Designing an antibody Fv against a PepSY domain-containing protein

The starting design is a 223-residue antibody Fv that sits across a helix, a loop and a strand of its target, a PepSY domain-containing protein from Pseudomonadota.

Target sequence, possibly one domain of the protein: MKPYQPVASHVRERLEIAALVAERLDLQWADEVSDQAYMARVEPREVVEQDGRVYLLARDAQGAELRIRLDLIRNLPMPVK

Starting design: VH: QVQLQESGPGLVKPSETLSLTCTVSGFSISFRSLHWVRQAPGKGLEWLGVILPSGRTRYNTPFTSRLTISVDTSKNQFSLKLSSVTAADTAVYYCARSRSSVLGHWGQGTLVTVSS VL: EIVLTQSPDFQSVTPKEKVTITCRASQSVEKRVHWYQQKPDQSPKLLIKHGSQLESGIPSRFSGSGSGTDFTLTINSLEAEDAATYYCQQVYQLPFTFGQGTKLEIK

This is the structural model for those sequences.
């Protein structure tokens, strides 16, 4: 598992609002363990905290559930809407 | 079981501050978006605002100068304060929790009457 | 702000009839509309989410359709317990807004 670094509060708030209105986002993020990276348009559902790490729960265009650690997001998404 | 319950004074004088508390159980308020919605007697639903898990708030436009939503995490409660009330603020006030934009859990509502 | 206009405001209906309630948004909200039922002296109850998804525990006689600006709630065979006020809500952007409501009564 990659070392965790908390994100700035404005990044977390931005994603919380996106989840509140289910705003579609174009995200790029790294896997927690492997050297894999991902890019997808996602529909955010919820921002959660578990064991001191913050995750975005989202779905991709195929309906697959995603769990994205906020500090591994490589881009700061702009609203699709 | 997720439950929300509003509490506070049922009568408030004009020009004073309306103050309500929502006590929640079955989840921690630190991790959820929490809303206030009101309904004047015989009228429709009006969304007032939300407090995000981060503690940031968003208010409906007419209320931006009068409305404060806050949390008390130690008591698992969040609150509403609406200043400078008039008879137009007489309504049933609901607290609610959202998940994925959906207001799936509501309190039972509490009537607040603004009258001298 | 996005205005939602429901139609009709009020309808008196006979049991077993099909009822259609519409909700028109002042701009496109994609499929980001939810429908709620409110009986007298009760809090609102979620029926339909995301335009067409039936909430768990809601009878299958309820259905939702539409996208963009025009949305419909349908009750295919009205039951006496369906006498209530129905609200659409857009969640496309803040502030969230509700339609003005549609009151159904049983003849």
């Amino acid at each position: 598992m990659k070392p965790y670094q908390p994100v700035a509060s404005h990044v977390r708030e931005r994603l919380e609002i996106a989840a509140l209105v289910a705003e579609r986002l174009d995200l790029q993020w790294a896997d927690e363990v492997s050297d894999q990276a991902y890019m997808a348009r996602v529909e955010p559902r919820e921002v959660v905290e578990q064991d001191g790490r913050v995750y975005l729960l989202a779905r991709d265009a195929q309906g697959a559930e995603l769990r994205i650690r906020l500090d591994l997001i490589r881009n700061l998404p702009m609203p699709v809407k | 079981q997720v439950q929300l319950q509003e509490s506070g004074p049922g009568l408030v004088k004009p020009s004073e501050t309306l103050s309500l508390t929502c006590t929640v159980s079955g989840f921690s308020i630190s991790f959820r978006s929490l809303h206030w919605v009101r309904q004047a007697p015989g009228k429709g639903l009006e969304w007032l605002g939300v407090i995000l898990p981060s503690g940031r708030t968003r208010y409906n436009t007419p209320f931006t100068s009068r409305l404060t939503i806050s949390v008390d995490t130690s008591k698992n409660q969040f609150s509403l304060k609406l200043s400078s009330v008039t008879a137009a603020d007489t309504a049933v006030y609901y607290c609610a929790r959202s998940r994925s934009s959906v207001l799936g859990h509501w309190g039972q509502g509490t009537l607040v009457t603004v009258s001298s | 702000e996005i205005v939602l206009t429901q139609s009709p405001d009020f309808q008196s209906v006979t049991p077993k009839e099909k009822v259609t309630i519409t909700c028109r948004a002042s701009q496109s909200v994609e499929k980001r509309v939810h429908w709620y039922q409110q009986k007298p002296d009760q809090s609102p109850k979620l029926l339909i989410k995301h335009g067409s998804q039936l909430e768990s525990g809601i009878p299958s006689r309820f259905s939702g359709s539409g996208s963009g600006t025009d949305f419909t709630l349908t009750i295919n065979s009205l039951e006496a317990e369906d006498a209530a006020t129905y609200y659409c809500q857009q969640v496309y952007q803040l502030p969230f807004t509700f339609g003005q409501g549609t009151k159904l009564e049983i003849k």

All structures and outcomes here are computed, and none has been checked by experiment. Numbering is sequential along each chain. Binder residues carry VH or VL, and residues without a prefix belong to the target.

On the helix, VH R56 and VH R58 form salt bridges with E13, and VH S54 hydrogen-bonds to E16, against which VH L52 and VH P53 rest. VH V50, VH L52, VL L94 and VL F96 cover the hydrophobic patch of I17, L20 and V21. VL R32 bonds to the backbone of V21 and A22, while VL E30 pairs with R24. On the strand, VH R32 and VH R99 pair with E46, and VH S100 bonds to R45. Each mutant is compared with the parent sequence, meaning the best design so far.

1. Problem: Would one expect VL V91I to bind less well than the parent sequence? Solution: No, better binding is expected. The valine in CDR-L3 only grazes V21, whereas isoleucine, one carbon larger, packs against it and probably fills a small hydrophobic gap. A close approach between the positive charges of VL R32 and R24 also disappears. The mutation is carried forward.

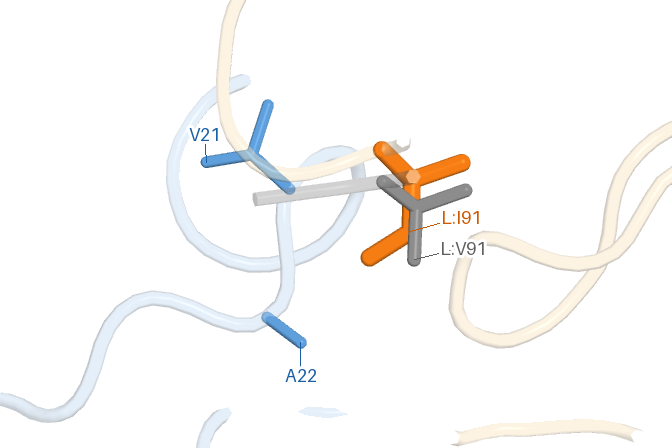
VL V91I beside V21 and A22, with the old side chain gray, the new one orange and target residues blue. In every panel, a dashed line is a polar contact in that particular model; some don't hold up in repeat predictions, and the text doesn't count them.

2. Problem: How does predicted binding shift, if at all, with VH S100T and VL Y92W? Solution: It shifts downward. Threonine rests more fully on R45 than serine does, while tryptophan, like tyrosine, only brushes V21. VL I91 loses its packing on V21, and VL R32 again approaches R24. These changes may explain the decline, but neither mutation can be singled out.

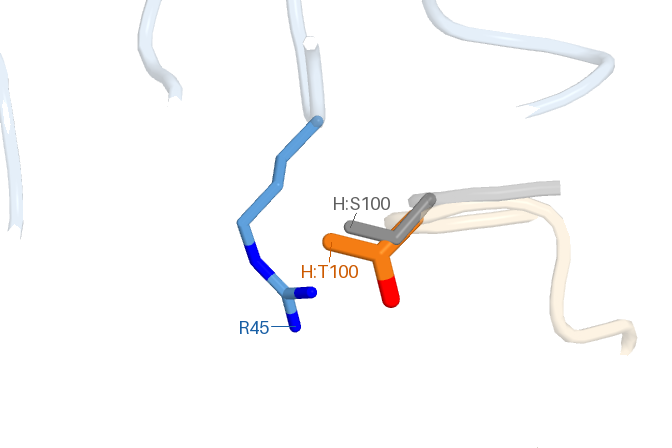
VH S100T beside R45.

3. Problem: For predicted binding, is VH S54R with VH R58K an upgrade or a downgrade? Solution: A downgrade. Lysine preserves the salt bridge to E13, but replacing the serine removes the hydrogen bonds to E16 and puts a positive charge beside R12. That makes VH S54R the likelier cause, though the pair does not isolate it.

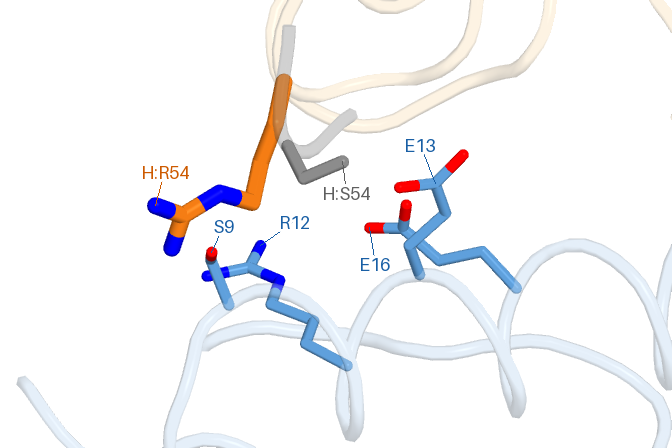
VH S54R with S9, R12, E13 and E16.

4. Problem: Is VH P53V with VL L94I an upgrade? Solution: No, it is predicted to be a large downgrade. The proline packs against E16 and the leucine against L20, while their replacements make only glancing contacts. Both new side chains branch close to the backbone and may fit poorly despite being hydrophobic. Their separate effects are unknown.

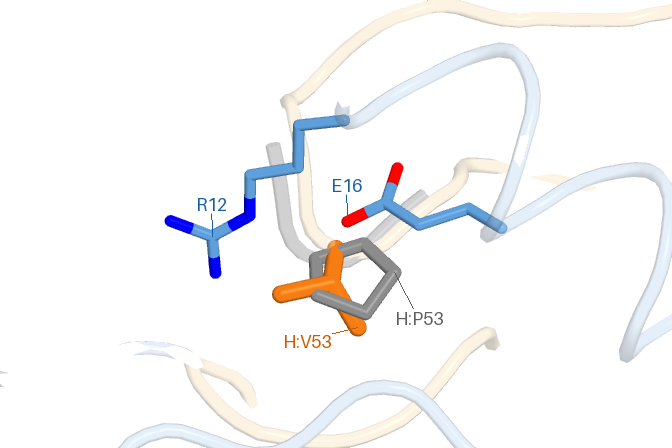
VH P53V with R12 and E16.

5. Problem: Would you keep the VH R56A mutant or drop it? Solution: Keep it, as predicted binding improves. Alanine gives up the salt bridge to E13 but still lies against that residue, and VH R58 gains packing on I17. One arginine may be enough for E13, and removing the second may let it settle better. This mutant becomes the parent sequence.

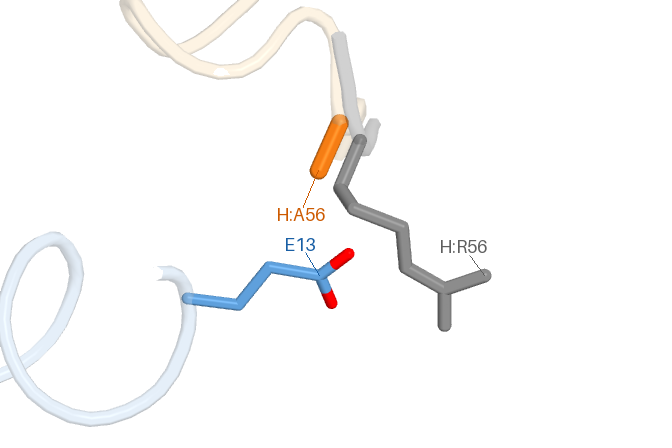
VH R56A beside E13.

6. Problem: Are VH A56N and VL I91L together expected to increase affinity? Solution: No, a large decrease is expected. Asparagine adds a hydrogen bond to E13, and leucine skims L20 and V21 much as isoleucine does in this parent. Despite gains elsewhere, VL L94 loses its packing on L20 and VH S100 its backbone hydrogen bond to E46. Those losses may dominate, and either mutation could be responsible.

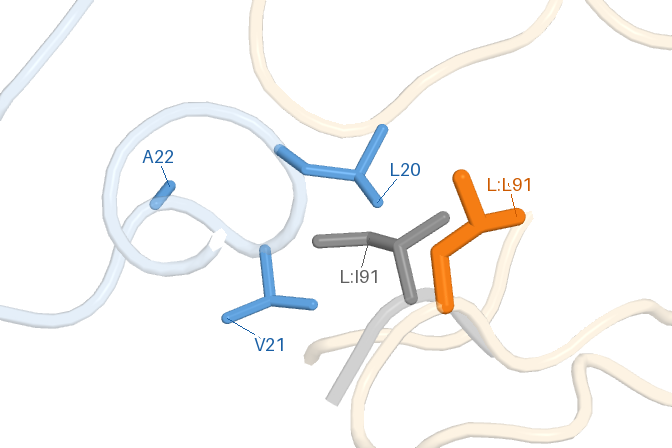
VL I91L with L20, V21 and A22.

7. Problem: Is the VH R32Y mutant predicted to bind less well than the parent sequence? Solution: Yes, its predicted binding is weaker. The CDR-H1 arginine lies lightly against E46 and V48, whereas tyrosine finds no lasting contact. VH R99 gains a salt bridge to E46, but VH S100 loses its backbone bond there. A positive side chain probably suits this acidic neighbor better than an aromatic ring.

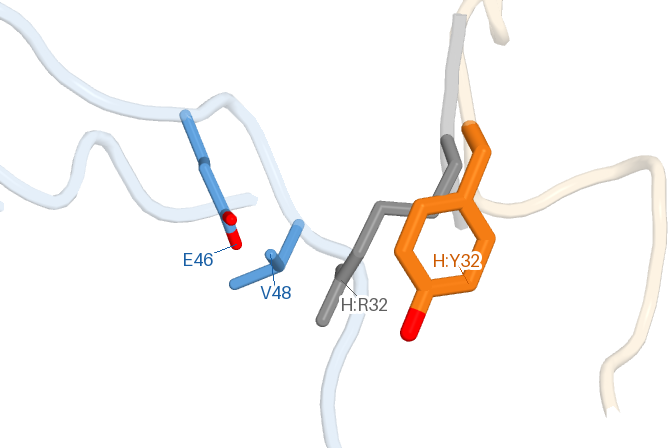
VH R32Y with E46 and V48.

8. Problem: Which way, if any, does modelled binding move with VH R58H? Solution: It moves downward. Arginine both pairs with E13 and packs against I17, while the shorter, mostly neutral histidine offers only a hydrogen bond to E13. VH L52 also loses its packing on I17. The position appears to benefit from both reach and charge.

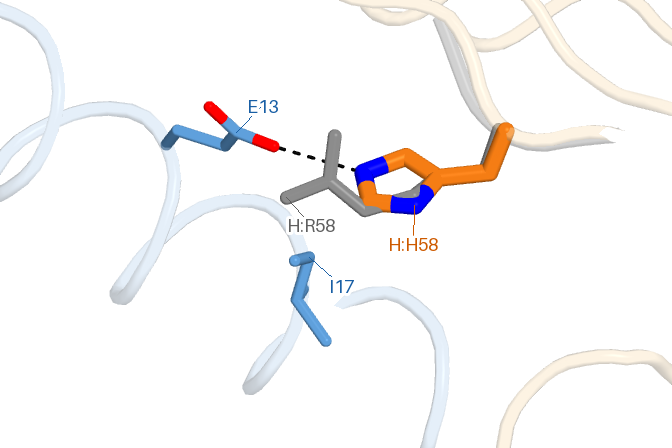
VH R58H with E13 and I17.

9. Problem: Is VH L52R an upgrade or a downgrade for predicted binding? Solution: A large downgrade. Leucine nestles against E16 and I17, but the mutant adopts a different pose, with arginine lying on L20. A long, charged side chain probably cannot fit the snug site that leucine occupies.

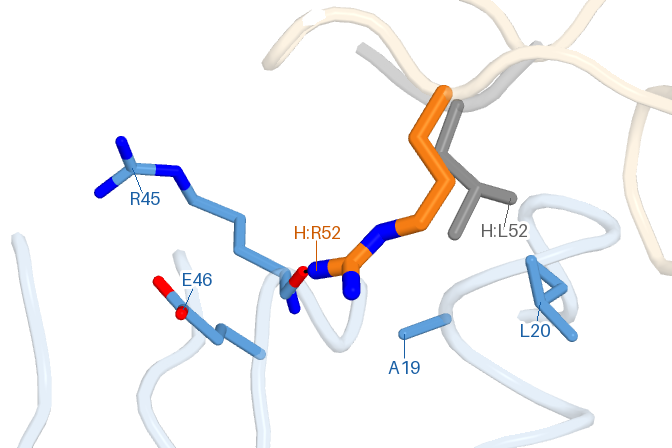
VH L52R with A19, L20, R45 and E46, the old binder laid onto the new pose.

10. Problem: Does VH S101V count as an upgrade? Solution: No, the prediction is far worse. This CDR-H3 serine lightly touches A19, L20 and A22, and with valine the binder cannot be placed reliably on the target. There may be too little room for a branched side chain, but there are no dependable contacts to confirm it.

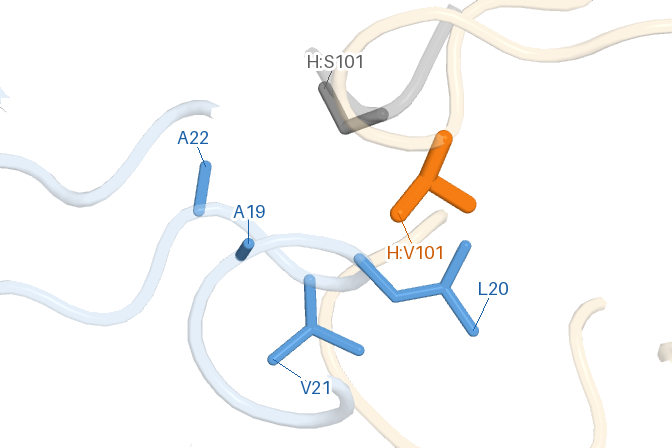
VH S101V with A19, L20, V21 and A22, the mutant laid onto the earlier design's pose.

11. Problem: Would you keep or drop the mutant with VH S54K and VL I91V? Solution: Drop it, as predicted binding suffers greatly. Lysine forfeits the serine's hydrogen bonds to E16 and brings a like charge toward R12. Valine undoes the earlier VL change and only grazes L20 and V21. New salt bridges form at E46, but its backbone bond with VH S100 is lost. This pair cannot show each mutation's share.

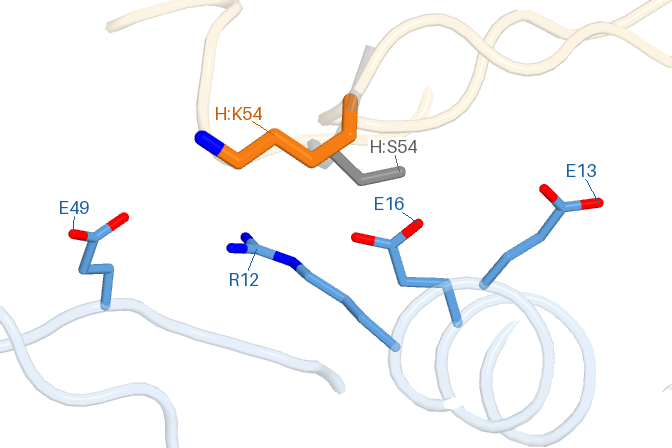
VH S54K with R12, E13, E16 and E49.

12. Problem: Is affinity expected to rise with VH S33I and VH S100H? Solution: No, it is expected to fall. Isoleucine packs against L20, which the serine hardly reaches, and histidine bonds to and rests on R45. VH S101 and VL F96 gain contacts too. The lost backbone bond from VH S100 to E46 may matter, but the contacts do not clearly explain the result.

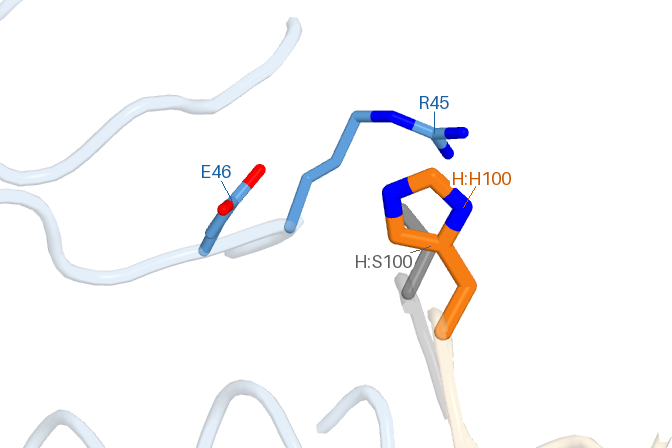
VH S100H with R45 and E46.

13. Problem: Would one expect VL L94Y to bind less well than the parent sequence? Solution: Yes, its predicted binding is much weaker. Leucine sits against L20, whereas the tyrosine mutant has no reliably predicted pose. A bulky ring with a polar tip plausibly suits this hydrophobic patch poorly.

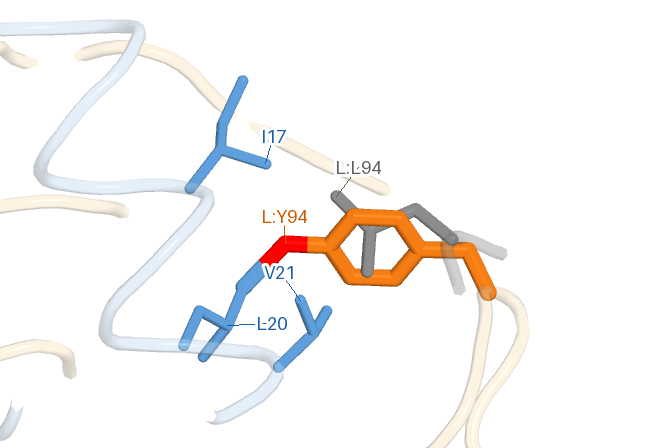
VL L94Y with I17, L20 and V21.

14. Problem: How does predicted binding respond to VH R99K with VH L103I? Solution: It shifts upward. Lysine, like arginine, only brushes E46, and neither residue at VH 103 holds a target contact, so direct contacts do not explain the gain. Elsewhere, VH R32 pairs with E46, VH S101 packs against L20 and VL F96 against V21. CDR-H3 may be settling differently through either mutation or both. Both are carried forward.

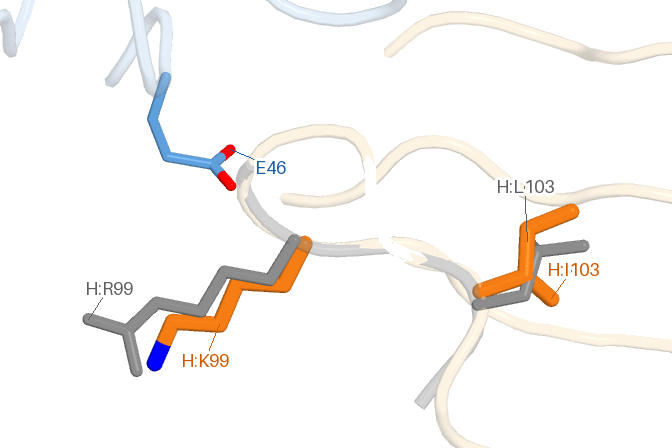
VH R99K and VH L103I with E46.

15. Problem: For modelled binding, is VL L94F a step up or a step down? Solution: A step down. Phenylalanine keeps the contact with L20 and reaches I17 as well. However, VH S101 trades its packing on L20 for a hydrogen bond to that residue's backbone, and VH S100 loses its packing on R45. The larger ring may disturb the fit of CDR-H3.

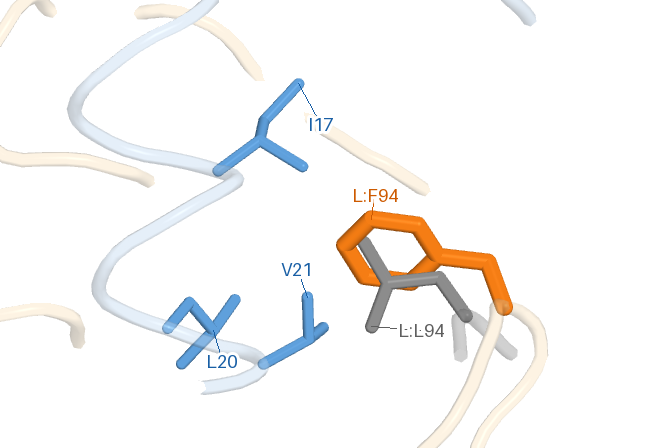
VL L94F with I17, L20 and V21.

16. Problem: Would you keep or drop VH S54K on its own? Solution: Drop it, as predicted binding falls sharply. The hydrogen bonds to E16 again vanish and lysine sits beside the positive R12, while VH S100 loses bonds to R45 and E46. This mutation alone is enough for a large decline, probably through lost bonding and charge repulsion.

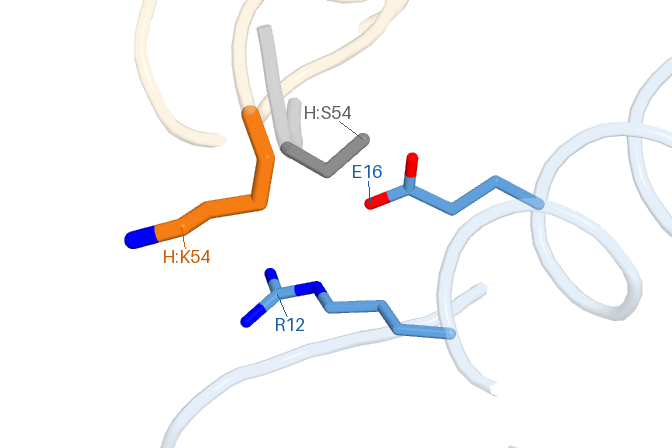
VH S54K with R12 and E16.

The best design carries VH R56A, VH R99K, VH L103I and VL V91I. It is predicted to be far better than the start, and its interface is modelled with confidence.

Final design: VH: QVQLQESGPGLVKPSETLSLTCTVSGFSISFRSLHWVRQAPGKGLEWLGVILPSGATRYNTPFTSRLTISVDTSKNQFSLKLSSVTAADTAVYYCARSKSSVIGHWGQGTLVTVSS VL: EIVLTQSPDFQSVTPKEKVTITCRASQSVEKRVHWYQQKPDQSPKLLIKHGSQLESGIPSRFSGSGSGTDFTLTINSLEAEDAATYYCQQIYQLPFTFGQGTKLEIK

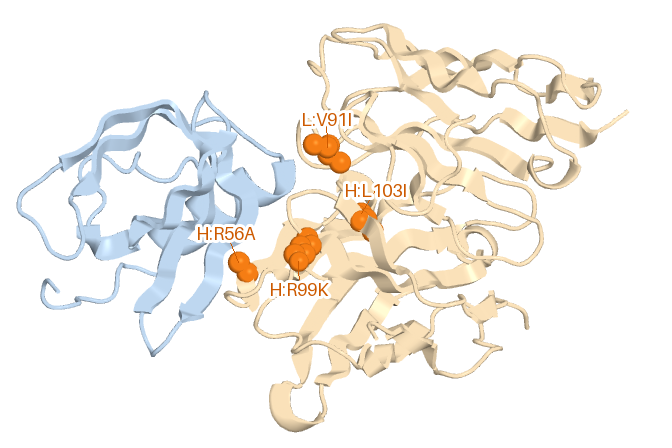
The whole final complex, with the target pale blue, the binder pale orange and side chains that differ from the start as orange spheres.

On the charged end of the helix, the predictions favor a small hydrogen-bonding serine at VH 54 for E16, a long arginine at VH 58 for E13 and I17, and a small alanine at VH 56. VH L52 and VH P53 supply the packing beside them. Around L20 and V21, they favor closely fitted hydrophobic side chains, with leucine at VL 94 and isoleucine at VL 91, alongside the untested VH V50 and VL F96.

On the strand, they favor VH R32 pairing with E46 and VH S100 bonding to R45 and E46, with VH K99 and VH I103 kept together. The backbone bond from VH S100 to E46 disappears in several poorer mutants and looks worth preserving.

The predictions argue against positive charge at VH 52 or VH 54, aromatic rings at VL 94 or VH 32, and valine at VH 101. An added contact is best judged by what happens across the rest of the interface.